# Shaping a minibinder against glutathione peroxidase

The binder covers a surface of glutathione peroxidase built largely from loops, where aromatic side chains lie among exposed backbone groups and a few lysines. It is a helical minibinder of 64 residues. None of these designs has been made or assayed, and all structures and binding effects are computed.

Target sequence: MRKFGLVLLLCVAAGMSWAATKSIYDFTMRSIDGEQVSLGKFKGKVVLVVNVASKCGFTPQYSGLESLYEKYKDKGFVIVGVPANNFMQQEPGTDAEIKKFCTNKYNVSFPMMSKVSVLGDDKTPLYQYLTSKDTDPEFAGDIKWNFTKFLFDRNGKPVARFEPEVKPDSPEVEQAVQSALGQ

Starting binder: SEEEKEEAMEEVGILQMKLGYMYRERGLKSEADAAAALLAEDPDITPEELEAKRRRIEELREEI

Backbone model:
């Protein structure tokens, strides 16, 4: 009489059950003030994630970002600024210096994160997610410069990517924000 | 004027971005090497135009 190893059926289920695609809500970042911030706190909001720098010719885009934030924040819009020094060392300062600069010169009031890497082998997990075809197939690709922008709808689904030269207060960006807010 | 400064800063941003692409894609280690590569690839840009843009960038940095 043979007894069979029916236990082998479980191996097939394990191969098929790889988890749902992560969303931006699965990430925790350090704020520019040193606090841990779960991006899950932004559930139900339209989110614009932007890598930023203080010594770039595009740094005046902080004014357009702040204007966009002030206009839509009460409708469920938030901007997450991510300082990075990857591009010509244009963000050399400490988190305290970065915060002082953007607050004093540009009145930035949207959330700012601690400085991280957004390119190369040491890029932060959020940017690994944003730039990989496996996790963000529609908007994948390395960050190419400061002020690259990713837009997410109220469910954390990526819906747009804007290259650095696209101004944050342009009709293109504003229409995308309005469309995402109407969802 | 503030409008002139803002437009000039945008031009600086575009130039810095193009130079940054050359640094990474070509492995260039200096701004001079990246500028030389841009001159070699853009037949319409002259050394005088490139030098004028460099001087404009330096003028704007003094105001920051």

The binder's first helix supplies the starting interface. Its Ile14 and Met17 lie against target Phe58, with Met17 also reaching target Trp145 and Pro164, while its Gln16 and Arg24 hydrogen-bond to the target backbone. Each step modifies the parent, meaning the best design so far.

## Step 1: G13A/M17Y

Binder Gly13 grazes target Gly57, Phe58 and Trp145, one helical turn from where binder Met17 rests on the hydrophobic patch. The pair is predicted to be deleterious, and the parent stays. No reliable binding pose emerges, perhaps because the larger side chains crowd a close fit.

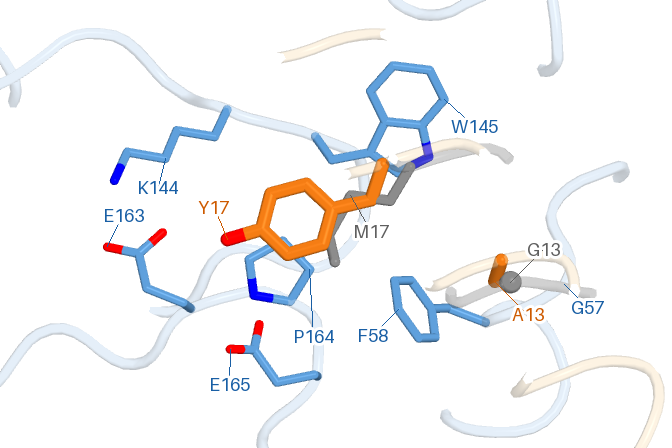
G13A/M17Y near target Phe58, Trp145 and Pro164, with old side chains gray, new ones orange and target residues blue. Here and below, any dashes link polar atoms that lie close in one sampled model; the discussion ignores those that don't recur across predictions.

## Step 2: G13W/M17Y/Y23I

The same two central positions change, along with binder Tyr23, which leans on target Met88. This is expected to hurt. The binder cannot be placed confidently, and crowding is again plausible, though no single substitution can be blamed.

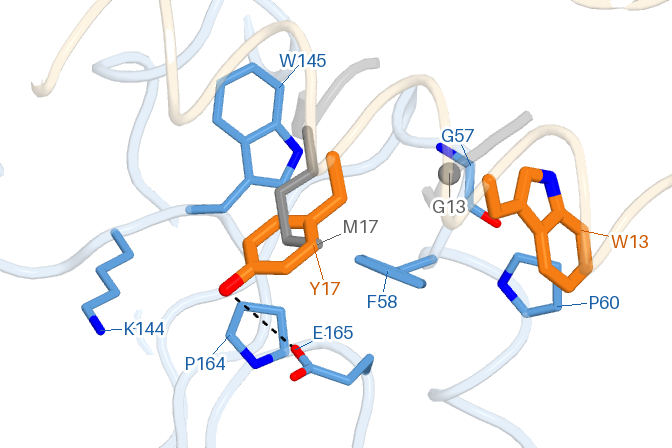
G13W/M17Y beside target Gly57, Phe58 and Trp145.

## Step 3: Q16N/R24W

Binder Gln16 hydrogen-bonds to target Gln90 and the Gly57 backbone; binder Arg24 touches target Phe87 and bonds to the Lys144 backbone. The variant is predicted to bind more weakly, and its pose is uncertain. Asparagine may be too short, and tryptophan too rigid, to preserve those bonds.

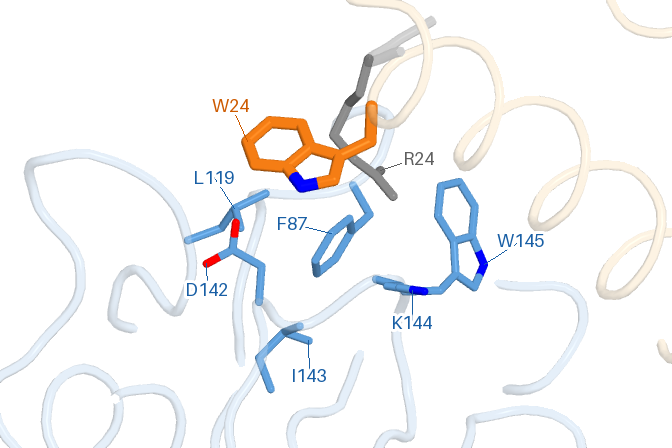
R24W among target Phe87, Leu119 and Lys144.

## Step 4: G13L/Q16R

Both binder positions face target Gly57, which Gly13 skims and Gln16 holds by its backbone. The substitutions are predicted to be deleterious. With no dependable complex to inspect, we can only infer that this loop leaves little room for extra bulk.

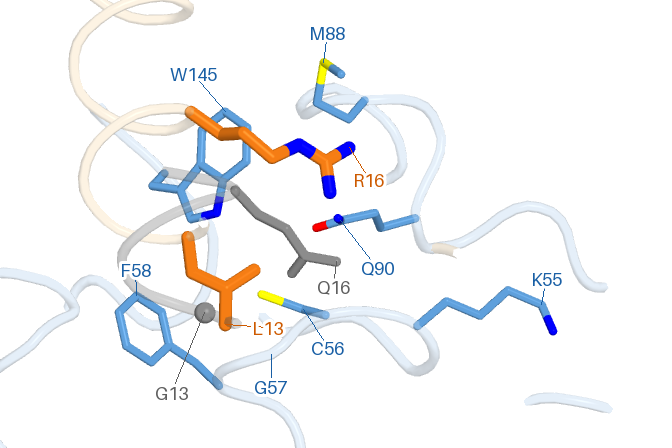
G13L/Q16R near target Gly57, Gln90 and Trp145.

## Step 5: V12H/M17Y

Binder Val12 covers target Gly57, and binder Met17 covers the hydrophobic patch. Predicted binding weakens, so the starting design remains the parent. This is the third M17Y variant without a settled pose, which casts suspicion on tyrosine, although it always has company.

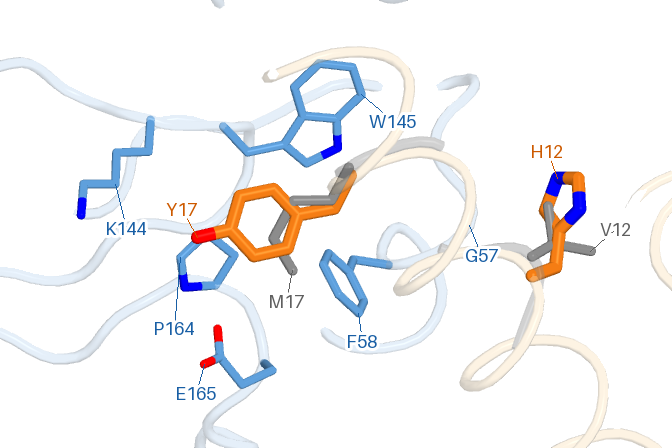
V12H/M17Y against target Gly57, Phe58 and Trp145.

## Step 6: E10H/I64Q

Binder Glu10 forms a salt bridge with target Lys167, while the binder's terminal Ile64 has no lasting contact. The pair is predicted to be beneficial and gives a new parent.

His10 lies against target Phe58, Glu165 and Lys167 and hydrogen-bonds to the Glu165 backbone. Binder Glu7 takes over the salt bridge, although binder Arg24 leaves target Phe87. Since Gln64 stays out of contact, histidine is the likelier contributor, its ring offering both a packing face and a polar edge.

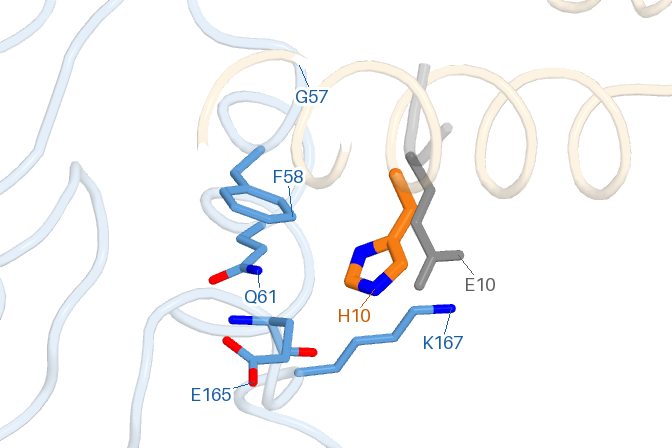
E10H beside target Phe58, Glu165 and Lys167.

## Step 7: M9A/I45M/L60F

Binder Met9 touches target Gly57 and Pro60. The binder's Ile45, in a loop, and Leu60, on the third helix, make no consistent contact. This design is predicted to bind more tightly, and all three substitutions are kept.

Ala9 still meets target Pro60, Met45 remains unengaged, and binder Phe60 settles onto target Lys55, Cys56 and Gly57. A flat ring suits the exposed backbone around a glycine, so recruiting the third helix probably explains the gain.

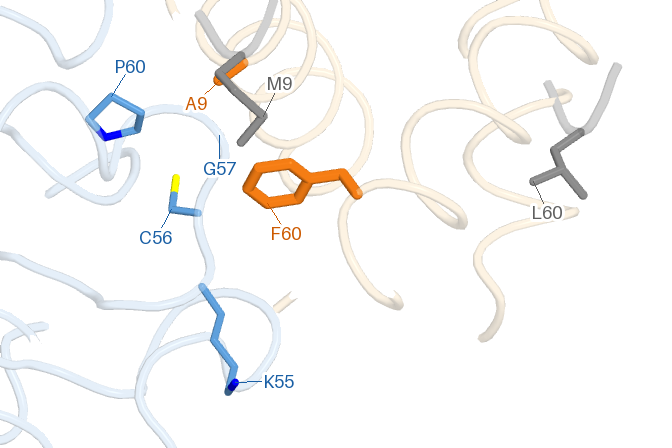
M9A/L60F with target Lys55, Cys56, Gly57 and Pro60.

## Step 8: H10E/R61L

Binder His10, set against target Phe58, Glu165 and Lys167, reverts, while binder Arg61, which brushes target Met88, becomes leucine. This is expected to hurt badly and is dropped.

Glu10 recovers its salt bridge and Leu61 reaches target Lys55, but binder Phe60 loses target Cys56 and Gly57, and binder Gln16 loses target Gln90. The charge pair seems a poor exchange for histidine's contacts, and leucine may also disturb the neighboring ring.

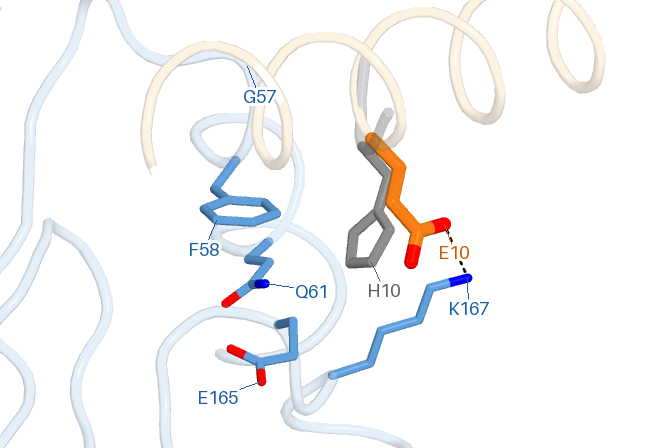
H10E near target Phe58, Glu165 and Lys167.

## Step 9: A9N/R24V/F60T

Binder Ala9, Arg24 and Phe60 respectively engage the target's Pro60, Lys144 backbone and Lys55–Gly57 loop. The combination is predicted to be strongly deleterious. No trustworthy pose remains, plausibly because a backbone bond and an aromatic contact are removed together.

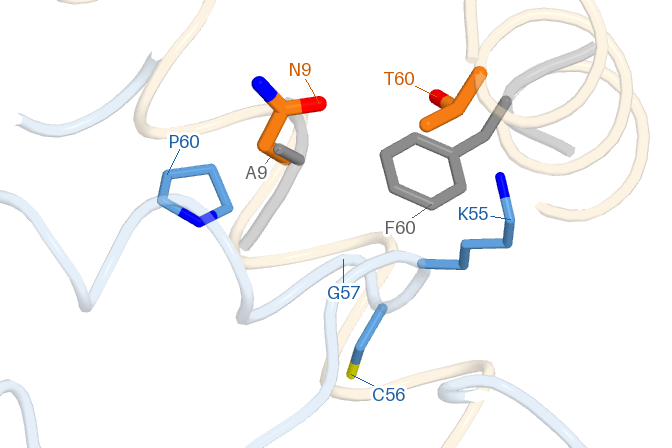
A9N/F60T by target Lys55, Cys56, Gly57 and Pro60.

## Step 10: A9M/A37V/F60L

Binder Ala9, on target Pro60, and binder Phe60, on the target loop, return to their starting identities; Ala37 on the second helix has no stable target contact. Weaker binding is predicted.

Met9 regains target Gly57, but neither Leu60 nor Val37 engages the target, and binder Gln16 slips off target Trp145. Methionine apparently cannot compensate for the missing ring.

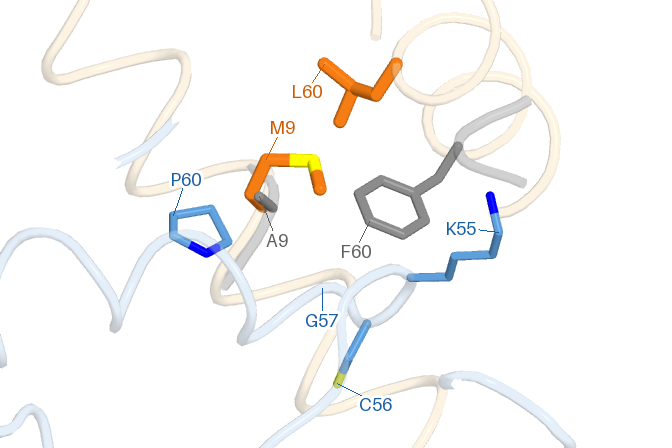
A9M/F60L alongside target Lys55, Cys56, Gly57 and Pro60.

## Step 11: A9Q/F60Y

The same binder positions, facing target Pro60 and Lys55–Gly57, receive more polar side chains. The change is expected to hurt.

Gln9 contacts target Gly57 and Pro60. Binder Tyr60 keeps target Lys55 and Cys56 and bonds to the Cys56 backbone, but loses Gly57. The new bond may not repay the cost of stripping water from polar groups.

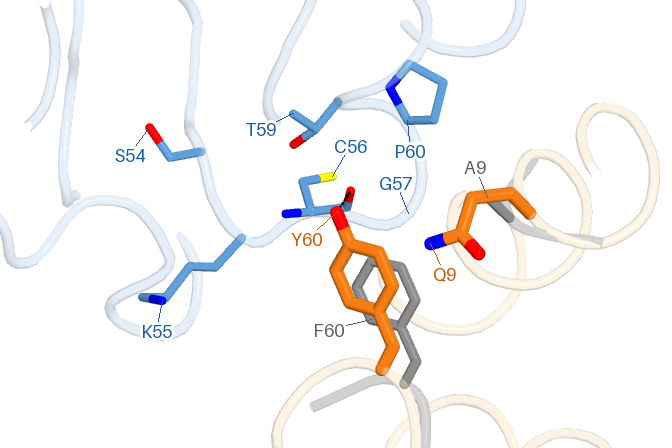
A9Q/F60Y around target Lys55, Cys56, Gly57 and Pro60.

## Step 12: M17W/E31I

Binder Met17 sits on target Phe58, Trp145 and Pro164, whereas binder Glu31 has no persistent partner on the target. The pair is predicted to be deleterious.

Trp17 keeps those contacts, adds target Lys144 and Glu165, and bonds to the Lys144 backbone. Binder Arg24 loses its own bond there while gaining target Leu119, and Ile31 stays unengaged. The indole may displace a better interaction, so a wider footprint need not help.

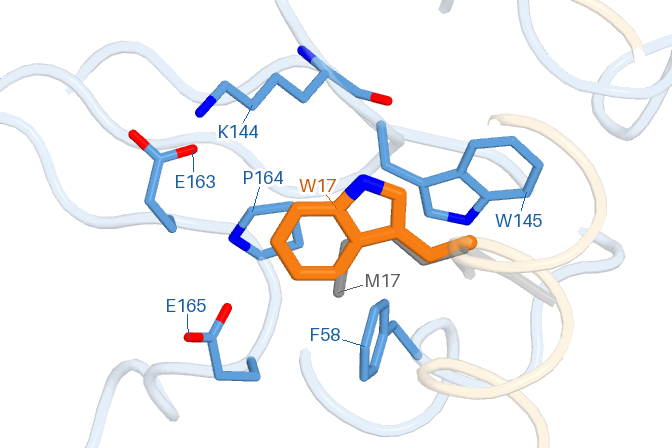
M17W amid target Phe58, Lys144, Trp145 and Pro164.

## Step 13: M17G/R24L

This removes the binder's methionine from the hydrophobic patch and replaces the arginine bonded to target Lys144. The variant is predicted to bind far more weakly. Gly17 only skims target Trp145, and Leu24 rests on target Phe87 with a side chain unable to hydrogen-bond. Both the uncovered patch and the lost bond probably matter.

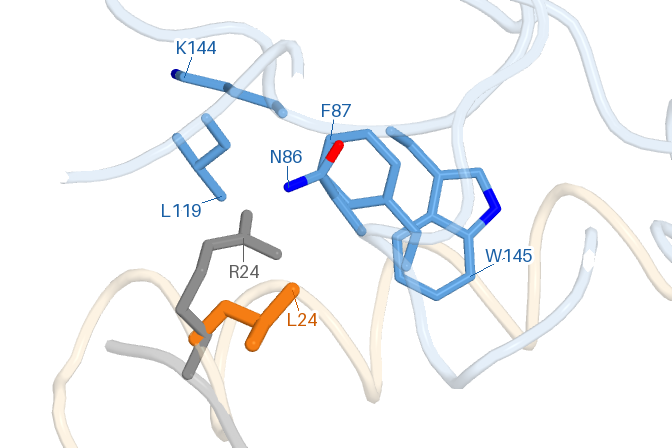
R24L near target Phe87, Leu119 and Lys144.

## Step 14: Y23M

Binder Tyr23 began on target Met88 but has no steady contact in the present parent. This single substitution is predicted to be strongly beneficial and is carried forward.

Met23 itself only grazes target Met88. Elsewhere, binder Tyr21 gains target Lys144 and binder Arg24 gains target Leu119, while binder Gln16 loses target Gln90 and Trp145. A slimmer, flexible side chain may let the helix settle differently, but these contacts do not explain so large a gain.

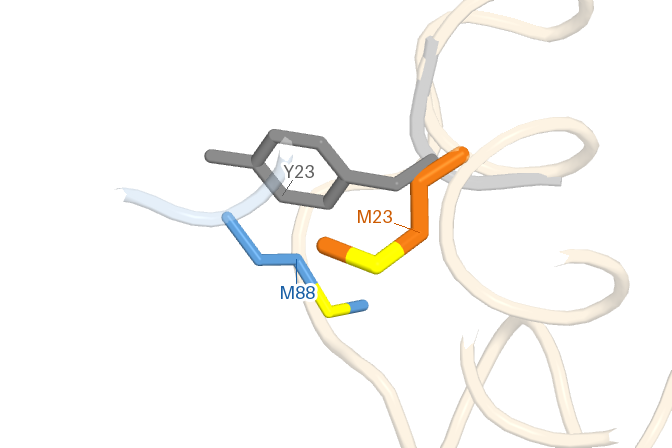
Y23M next to target Met88.

## Step 15: A9Q/Q16L/R24K

Binder Ala9 touches target Pro60, while binder Gln16 and Arg24 bond to the target backbone at Gly57 and Lys144, the arginine also meeting target Leu119. These substitutions are expected to hurt considerably.

Gln9 retains target Pro60, but Leu16 and Lys24 merely brush target Trp145 and Leu119, respectively. Binder Val12, Glu31 and Phe60 also lose contacts, suggesting that the two vanished backbone bonds help position the whole binder.

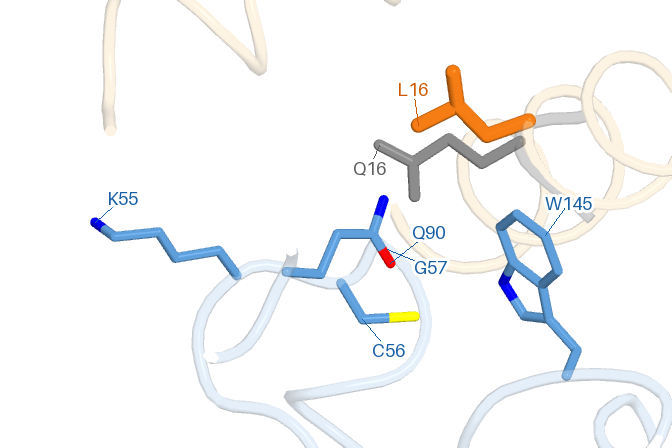
Q16L near target Gly57, Gln90 and Trp145.

## Step 16: A9G/Y21H

Binder Ala9 and Tyr21 lie against target Pro60 and Lys144, respectively. The pair is predicted to be deleterious, leaving the parent unchanged.

Gly9 loses target Pro60 and barely reaches Gly57 and Phe58. His21 keeps target Lys144 and bonds to its backbone, yet binder Arg24 and His10 lose their backbone bonds. Histidine may compete with the arginine, and glycine may loosen the helix.

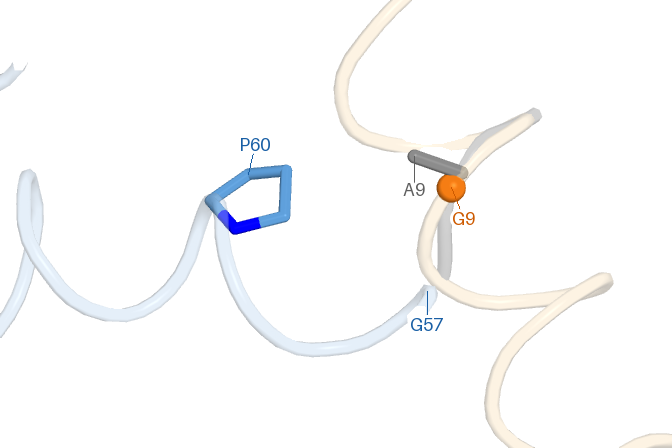
A9G beside target Gly57 and Pro60.

## Step 17: L15F/Y21I

Binder Leu15 makes no regular target contact, and binder Tyr21 leans on target Lys144. The variant is predicted to bind more tightly and becomes the parent.

Ile21 still meets target Lys144, and Phe15 stays off the interface. Isoleucine may suit the lysine's aliphatic stem, or phenylalanine may firm up the binder's fold, but the contacts do not settle the question.

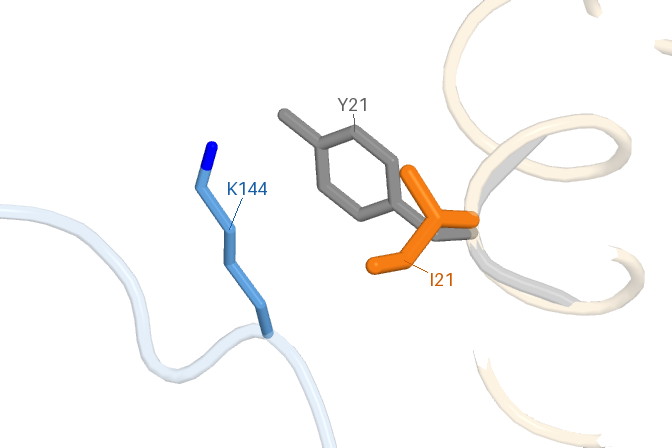
Y21I against target Lys144.

## The best design

The design from step 17 is the best overall and is predicted to bind far more tightly than the start. It carries M9A/E10H/L15F/Y21I/Y23M/I45M/L60F/I64Q, and its interface is modelled with confidence.

Final binder: SEEEKEEAAHEVGIFQMKLGIMMRERGLKSEADAAAALLAEDPDMTPEELEAKRRRIEEFREEQ

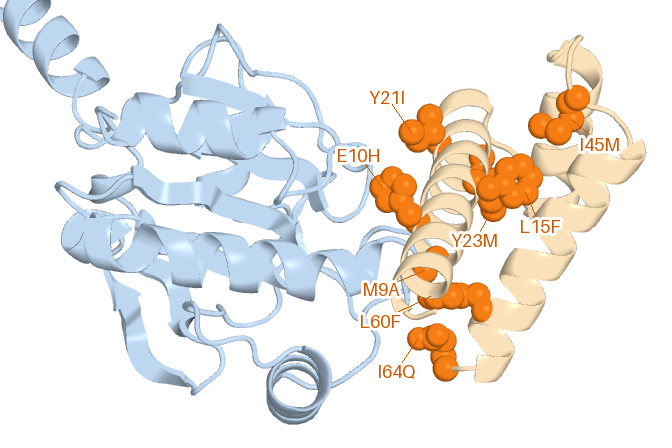
The final complex, with the target pale blue, the binder pale orange and side chains that differ from the start as orange spheres.

## What this target wants

The predictions favor a snug hydrophobic center, with binder Val12, Gly13, Ile14 and Met17 over target Gly57, Phe58, Trp145 and Pro164. Around it, they favor polar side chains that reach the target backbone: binder His10, Gln16 and Arg24 bond to target Glu165, Gly57 and Lys144, respectively. Binder Glu7 supplies the charge partner for target Lys167.

At the edges, the preferred binder has phenylalanine at 60 on the target's Lys55–Gly57 loop, alanine at 9, isoleucine at 21 and methionine at 23. Only that methionine is supported by a substitution made alone; the other preferences are inferred from combinations.

The predictions argue against adding bulk at binder position 13, putting an aromatic ring or glycine at 17, replacing Phe60, or giving up the backbone bonds at 10, 16 and 24, even when the replacement offers new contacts of its own.